How does a small protein hold on to a surface where opposite charges sit side by side? This site on large ribosomal subunit protein bL9 from Armatimonadota mixes arginines and acidic residues with a few nonpolar side chains, spread over strands and loops. A binder has to replace the water around these groups with suitable partners, and a side chain that attracts one may repel its neighbour.

The target sequence, which may be one domain of the protein: MKVILTRDVPKLGQDGDIVNVADGYARNYLFPRRLAVLAHGAALKQHQARLAREKERGAQALEEAKRQAEKLNGAELEIIVKTSPNSTRLFGSVTEADVAEQIQQKFGITVDKRKIGLVDPIRTTGRYEIGVRLHPEVRAQFVLYVLTEEQRAEREKERQAAASGETANAETAAAN

The starting design, a 65-residue minibinder: SREEREAFRIVAELVRKLKAERVRFKRFKDGFRFVLDFPDGSYITIDVRRVRGLWSFRIEEFRRQ

Predicted complex (target, then binder):
């Protein structure tokens, strides 16, 4: 007798498997316990349609995660923070929730904050390489700058000087 | 260096908060790595590098199954 399992059955198969079993086993154990249904006609068709829908949903989720990863991989995000004078220490911290909010604002991507690889809330300004799990098979890595307004301004000035060659002159003048 | 003291401060806070059993340290030309070992066999790596005038941090956790 061919049956469709409706739950995991140890040593027999998983939910959704089609297996051949002894008729008595099906009638006296599987069917009474709602562990399987007979694999014929409309039941088989409905089972196959269900599997096709699940496969399609899984494929769509994977493709969406890949698109999200393309946007996030190599991206640079900024969070502007405040510190006490002459310190790199934040008054508070930057959490997974704060990072998720920035991802949403910049890319329109909603990320589960528990999937952001931030081991501990950030309490010091700096550059942070952060991973995010978008799907069991899809990860992305991006850079987060946690900067004071002054640090952002200084970074922008350095970027501008590098584009014009002024950084070398400024470094020489500072050294003199 | 001041930046090295800041990195050590981050590690010290994590050690206290997370109750690491052992801290390992290795220096490279462009930075350093800390490894925080835990009794359950999991560990955290903290990679610190100098990138364009900023210290860059990569902090990752590795768990036993």
């Amino acid at each position: 007798m061919k049956v469709i399992l409706t739950r995991d059955v140890p040593k027999l198969g998983q939910d959704g498997d089609i297996v051949n079993v002894a008729d008595g086993y099906a009638r006296n154990y599987l069917f009474p316990r709602r562990l399987a249904v007979l694999a014929h006609g409309a039941a088989l068709k409905q089972h196959q349609a269900r599997l096709a829908r699940e496969k399609e949903r899984g494929a769509q989720a994977l493709e969406e995660a890949k698109r999200q990863a393309e946007k996030l991989n190599g991206a640079e995000l900024e969070i502007i923070v405040k510190t006490s004078p002459n310190s790199t220490r934040l008054f508070g911290s930057v959490t997974e929730a704060d990072v998720a909010e920035q991802i949403q604002q910049k890319f329109g991507i909603t990320v589960d904050k528990r999937k952001i690889g931030l081991v501990d809330p950030i309490r010091t300004t700096g550059r942070y390489e952060i991973g995010v799990r978008l799907h069991p098979e899809v990860r992305a890595q991006f850079v987060l700058y946690v900067l004071t307004e002054e640090q952002r301004a200084e970074r922008e000035k350095e970027r501008q000087a590098a584009a014009s060659g002024e950084t070398a002159n400024a470094e020489t003048a500072a050294a003199n | 260096s001041r930046e090295e003291r800041e990195a050590f401060r981050i590690v010290a806070e994590l050690v206290r908060k997370l109750k690491a059993e052992r801290v390992r340290f290795k220096r490279f030309k462009d930075g350093f790595r800390f490894v925080l070992d835990f009794p359950d066999g999991s560990y955290i790596t903290i990679d610190v590098r100098r990138v364009r005038g900023l210290w860059s941090f990569r902090i990752e956790e590795f768990r036993r199954q």

All structures and binding effects described here are inferred by computation, not observed in experiments. Each mutant is made from and compared with the parent, meaning the best design so far.

Q: Does R58P, in the binder's fourth strand, affect how it binds the target?

A: It seems to: predicted binding weakens greatly. Binder R58 lies against target E129 and forms a salt bridge with it, whereas the mutant cannot be placed reliably on the target. Proline removes the charge and also lacks a backbone NH, so it may distort the strand as well.

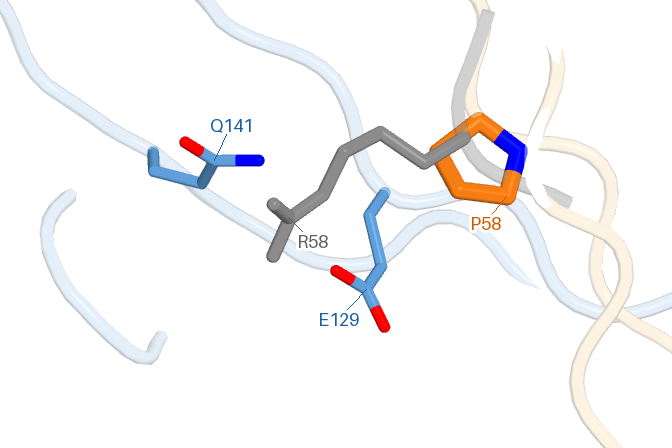
R58P laid onto the parent's pose near target E129 and Q141, with the old side chain gray, the new one orange and target residues blue. Only one of the repeated predictions is pictured each time, with dashes for its possible hydrogen bonds; the description keeps to bonds found in a majority of the models.

Q: Does F57Q, one position earlier, confer improved recognition of the target?

A: No, modelled recognition becomes far worse. The backbone of binder F57 hydrogen-bonds to those of target R127 and E129, while its ring rests on target Y128. With glutamine, no dependable binding arrangement emerges. Glutamine can make the same backbone bonds, which suggests that the strand pairing needs the nonpolar ring's support.

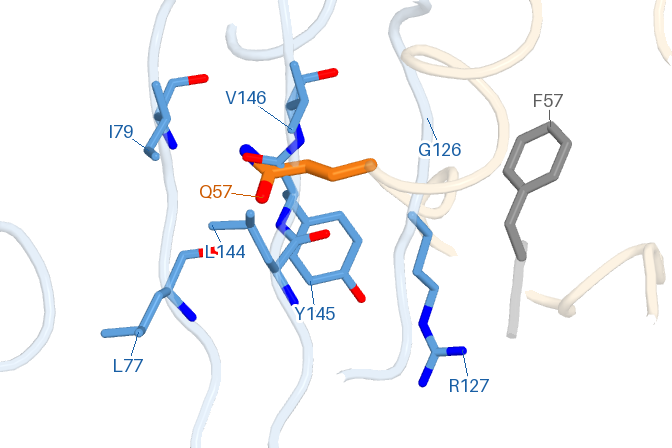
F57Q laid onto the parent's pose, with target residues including G126, R127 and Y145.

Q: How should L14H, in the binder's first helix, be ranked against the parent?

A: Below it in predicted binding. Binder L14 sits against target D120, and histidine keeps that contact and adds a hydrogen bond. Elsewhere, binder F57 gains contact with target T124, but binder R49 loses its salt bridge to target E129 and binder V51 leaves target R127. The new bond apparently fails to repay the cost of accommodating a polar ring.

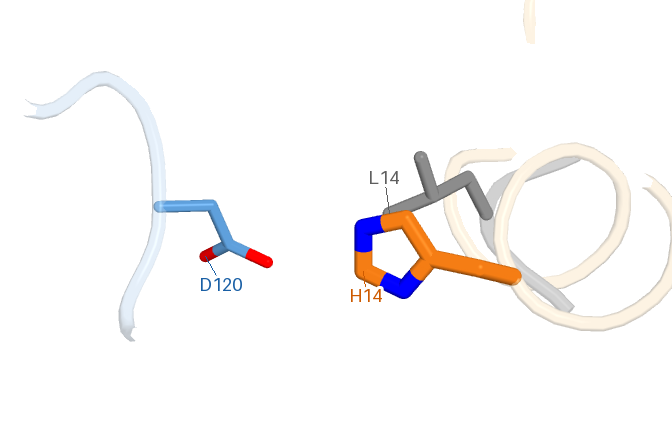
L14H beside target D120, with the parent laid onto the mutant's pose.

Q: Is the interaction with the target likely to be reinforced by F57P?

A: No, it is predicted to be severely undermined, and no trustworthy complex is found. Proline takes away both the ring that meets target Y128 and the backbone NH available for pairing with the target strand. Either loss could be responsible.

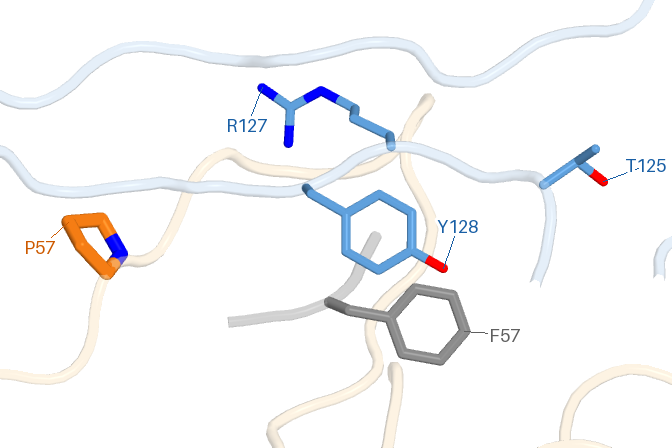
F57P laid onto the parent's pose near target T125, R127 and Y128.

Q: Is R49L, in the binder's third strand, an upgrade?

A: No, it is a predicted downgrade. Binder R49 forms a salt bridge with target E129 while lying near the like charge of target R127. Leucine keeps no lasting contact with the target. The lost bridge may matter, or a nonpolar side chain may be ill suited to these charged surroundings; this mutant cannot separate the two.

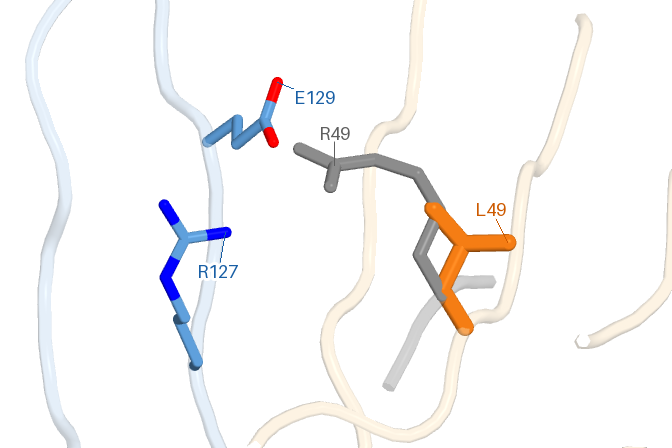
R49L with target R127 and E129.

Q: Does L54V, in the fourth strand, change how well the binder holds the target?

A: It seems to: computed binding weakens. Binder L54 nestles against target R127, Y145 and L147, but valine only grazes R127. Both side chains are hydrophobic, so the likely issue is reach: valine is a carbon shorter and leaves the tyrosine and leucine uncovered.

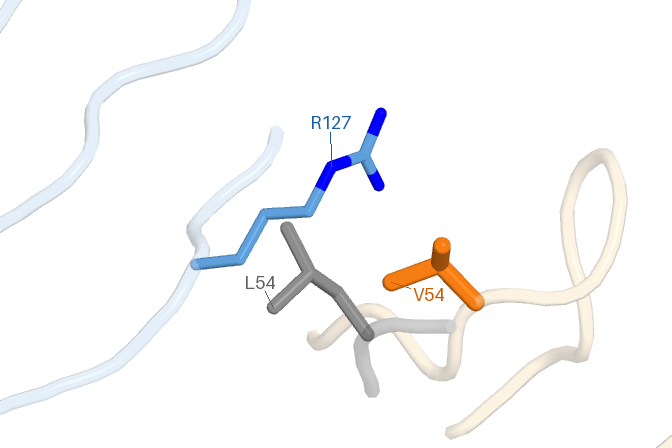
L54V beside target R127, with the parent laid onto the mutant's pose.

Q: Does the charge reversal E13R, in the first helix, improve recognition of the target?

A: No, predicted recognition is about the same. Binder E13 forms a salt bridge with target R89. Arginine pairs with target D120 instead, close to the positive target R123, and binder R49 loses its bridge to target E129. The gains and losses may roughly cancel, and the parent keeps E13.

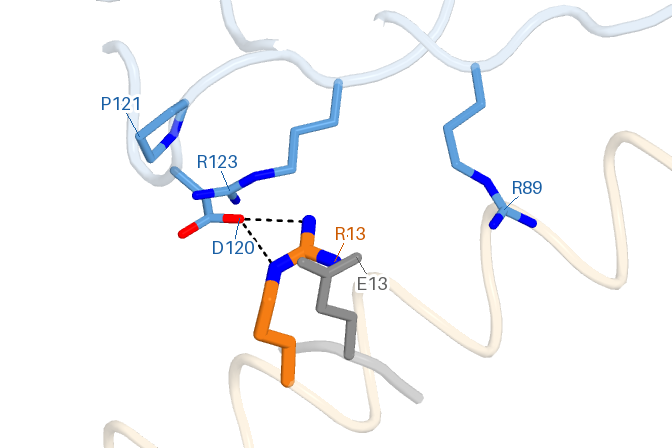
E13R with target R89, D120, P121 and R123.

Q: Where does F57H rank against the parent?

A: Far below it in modelled binding. Phenylalanine's contact with target Y128 and its backbone pairing give way to a complex whose arrangement is uncertain. Histidine is aromatic, but smaller and more polar, so a flat ring alone seems insufficient. Together with glutamine and proline, it points to a need for a large hydrophobic side chain here.

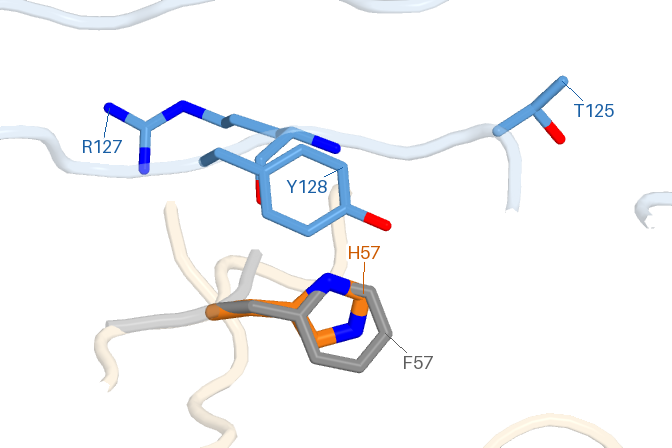
F57H with target T125, R127 and Y128.

Q: Is R52K, in a binder loop, likely to reinforce the interaction?

A: No, the interaction is expected to stay much as it is. Arginine and lysine both just brush target E158. The mutation preserves the charge at a position that appears to contribute little, and it is not carried forward.

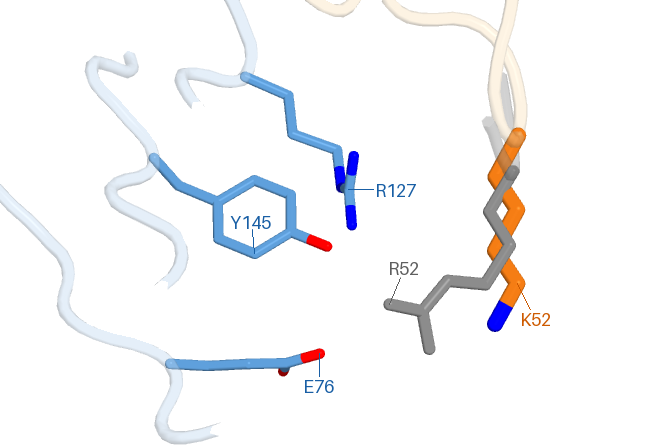
R52K with target E76, R127 and Y145.

Q: Is K17R, in the first helix, an upgrade?

A: Yes, it is a predicted upgrade. Like the lysine, binder R17 forms a salt bridge with target D120 and lies near target R123, so the contacts alone do not explain the gain. Arginine's broad guanidinium group may offer the carboxylate better hydrogen-bond geometry. K17R becomes part of the parent.

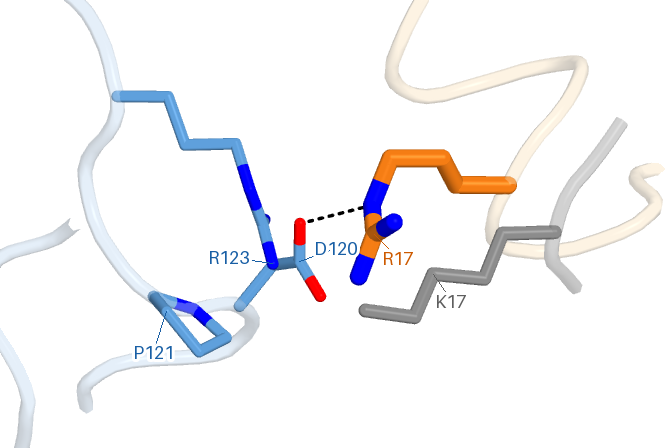
K17R with target D120, P121 and R123.

Q: Tell me whether L18V, next along that helix, affects binding to the target.

A: It seems to: predicted binding weakens. Binder L18 lightly touches target V119 and D120, and valine holds on to neither. Binder I44 also loses contact with target V119, and binder R49 its bridge to target E129, although binder E6 gains hydrogen bonds to target S87 and T88. Valine's shorter, β-branched side chain may fit less well around V119 and is generally less favorable in a helix.

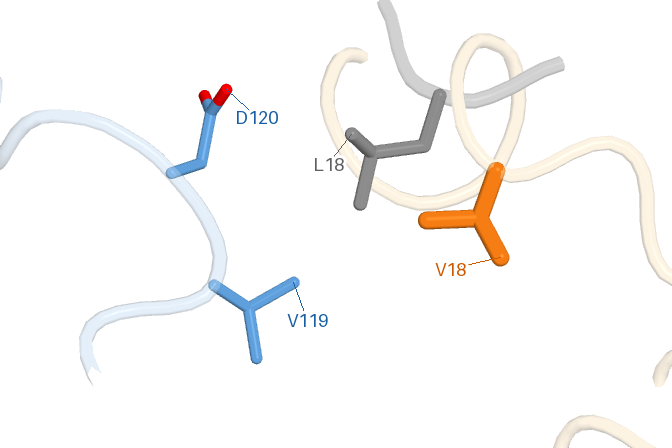
L18V with target V119 and D120.

Q: Does R49E confer improved recognition of the target?

A: No, computed recognition is essentially unaffected, and the parent keeps R49. Glutamate gives up both the bridge to target E129 and the proximity to target R127, making no stable contact of its own. Meanwhile binder R58 forms a bridge to E129 that the current parent lacks, which may compensate. Since R49L also loses the bridge, albeit in an earlier parent, that loss alone seems an incomplete explanation of leucine's result.

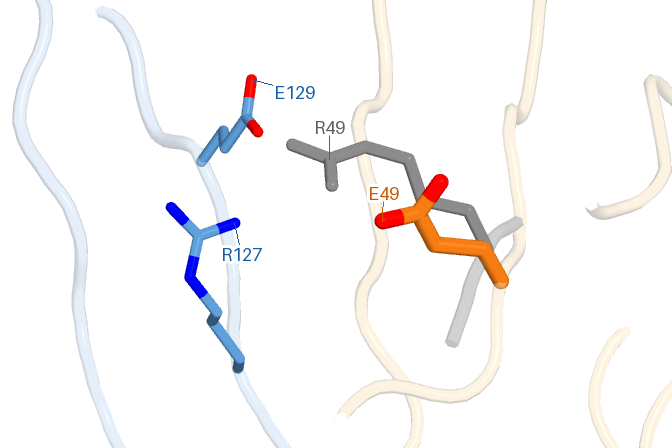
R49E with target R127 and E129.

Q: How should S56N, in the fourth strand, be ranked against the parent?

A: Above it in predicted binding. Binder S56 touches and hydrogen-bonds to target R127. Asparagine does so with both R127 and target E129, though binder V51 loses contact with R127. An amide has an acceptor oxygen and a donor nitrogen, which plausibly suits neighbouring positive and negative groups. S56N joins K17R in the parent.

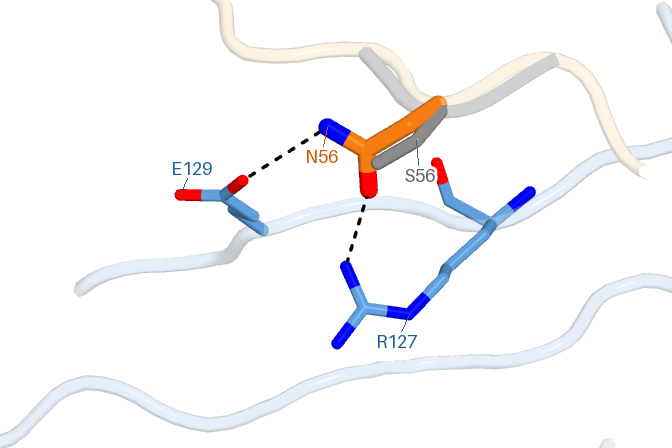
S56N with target R127 and E129.

Q: Is the interaction likely to be reinforced by L18F?

A: No, it is expected to be badly undermined. In this parent, binder L18 rests on target V119. Phenylalanine finds no steady partner, the binder shifts, and contacts are lost between binder L14 and target D120 and between binder R17 and target R123. The ring is probably too bulky. With valine also faring worse, the position seems to favor leucine's size and shape.

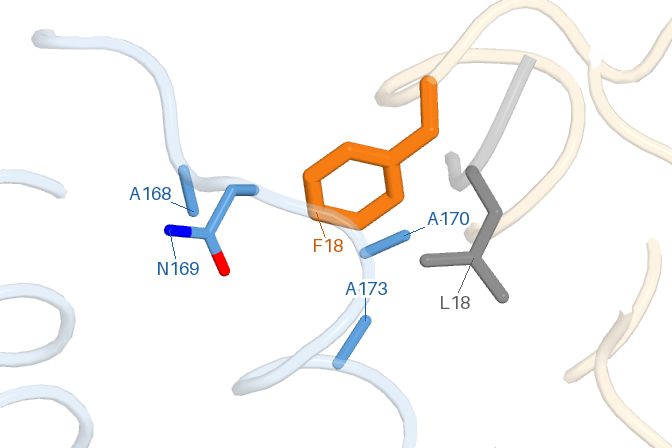
L18F with target A168, N169, A170 and A173, with the parent laid onto the mutant's pose.

Q: Is E6R, early in the first helix, an upgrade?

A: No, it is a large predicted downgrade. Binder E6 hydrogen-bonds to target S87 and T88, including the T88 backbone. Arginine merely skims target N86 and T88, and binder R17 no longer leans on target R123, although binder V51 regains target R127. The loop appears to offer hydrogen-bond donors, which a carboxylate can satisfy and a guanidinium cannot.

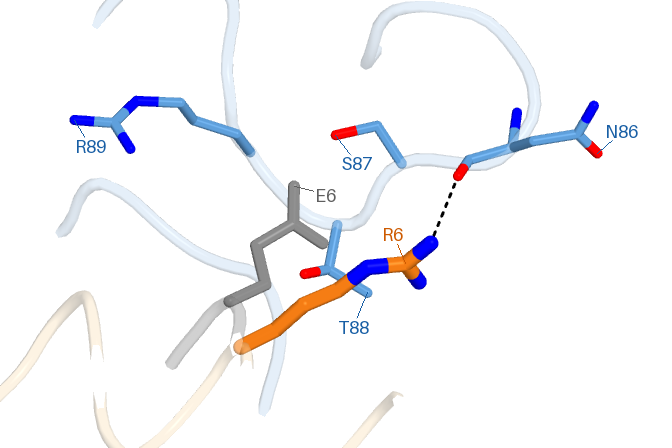
E6R with target N86, S87, T88 and R89.

Q: Does L14M affect how the binder binds the target?

A: It seems to: modelled binding improves. Methionine lies against target D120 as leucine does, and binder I10 gains contact with target R123. Unlike the rigid, polar histidine tried here, methionine is flexible and largely nonpolar, which may let the helix settle more closely against the target loop. L14M is kept.

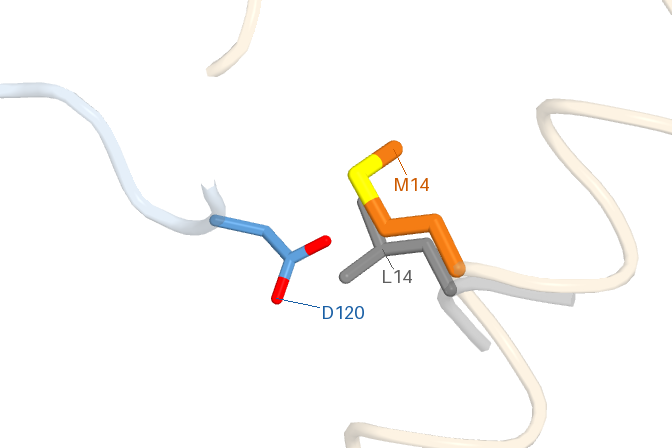
L14M beside target D120.

The best design overall carries L14M, K17R and S56N. Its predicted binding is far better than that of the starting design, and its interface is modelled with confidence.

Its sequence: SREEREAFRIVAEMVRRLKAERVRFKRFKDGFRFVLDFPDGSYITIDVRRVRGLWNFRIEEFRRQ

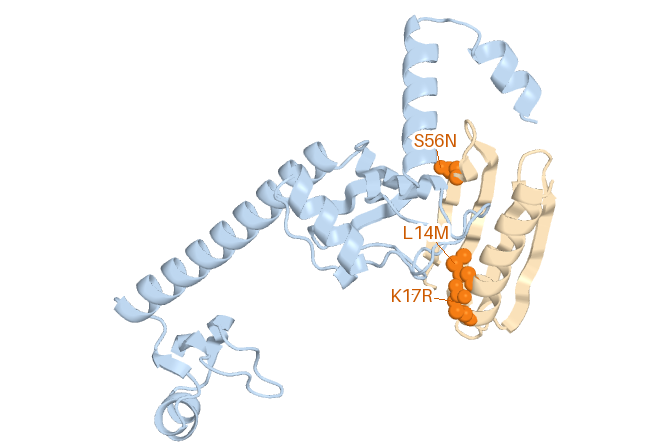
The whole final complex, with the target pale blue, the binder pale orange and the side chains changed by L14M, K17R and S56N as orange spheres.

The predictions favor a binder that pairs a strand with the target's strand and lays a helix across the adjoining loops. In the strand, binder W55 and F57 supply the backbone pairing along target R127 to E129. Position 57 favors a large hydrophobic ring against target Y128, and position 54 a nonpolar side chain long enough to reach target Y145 and L147. An amide at 56 serves both target R127 and E129, with binder R58 adding a salt bridge to the latter.

In the helix, the predictions favor a carboxylate at 6 for target S87 and T88, flexible methionine at 14 and arginine at 17 for target D120, and leucine at 18 for target V119. They tolerate charge reversal at binder positions 13 and 49 and lysine at 52. The things to avoid in the binder are proline in the pairing strand, polar replacements at 57, histidine at 14, arginine at 6, leucine at 49, a shorter side chain at 54, and either a smaller or a bulkier one at 18.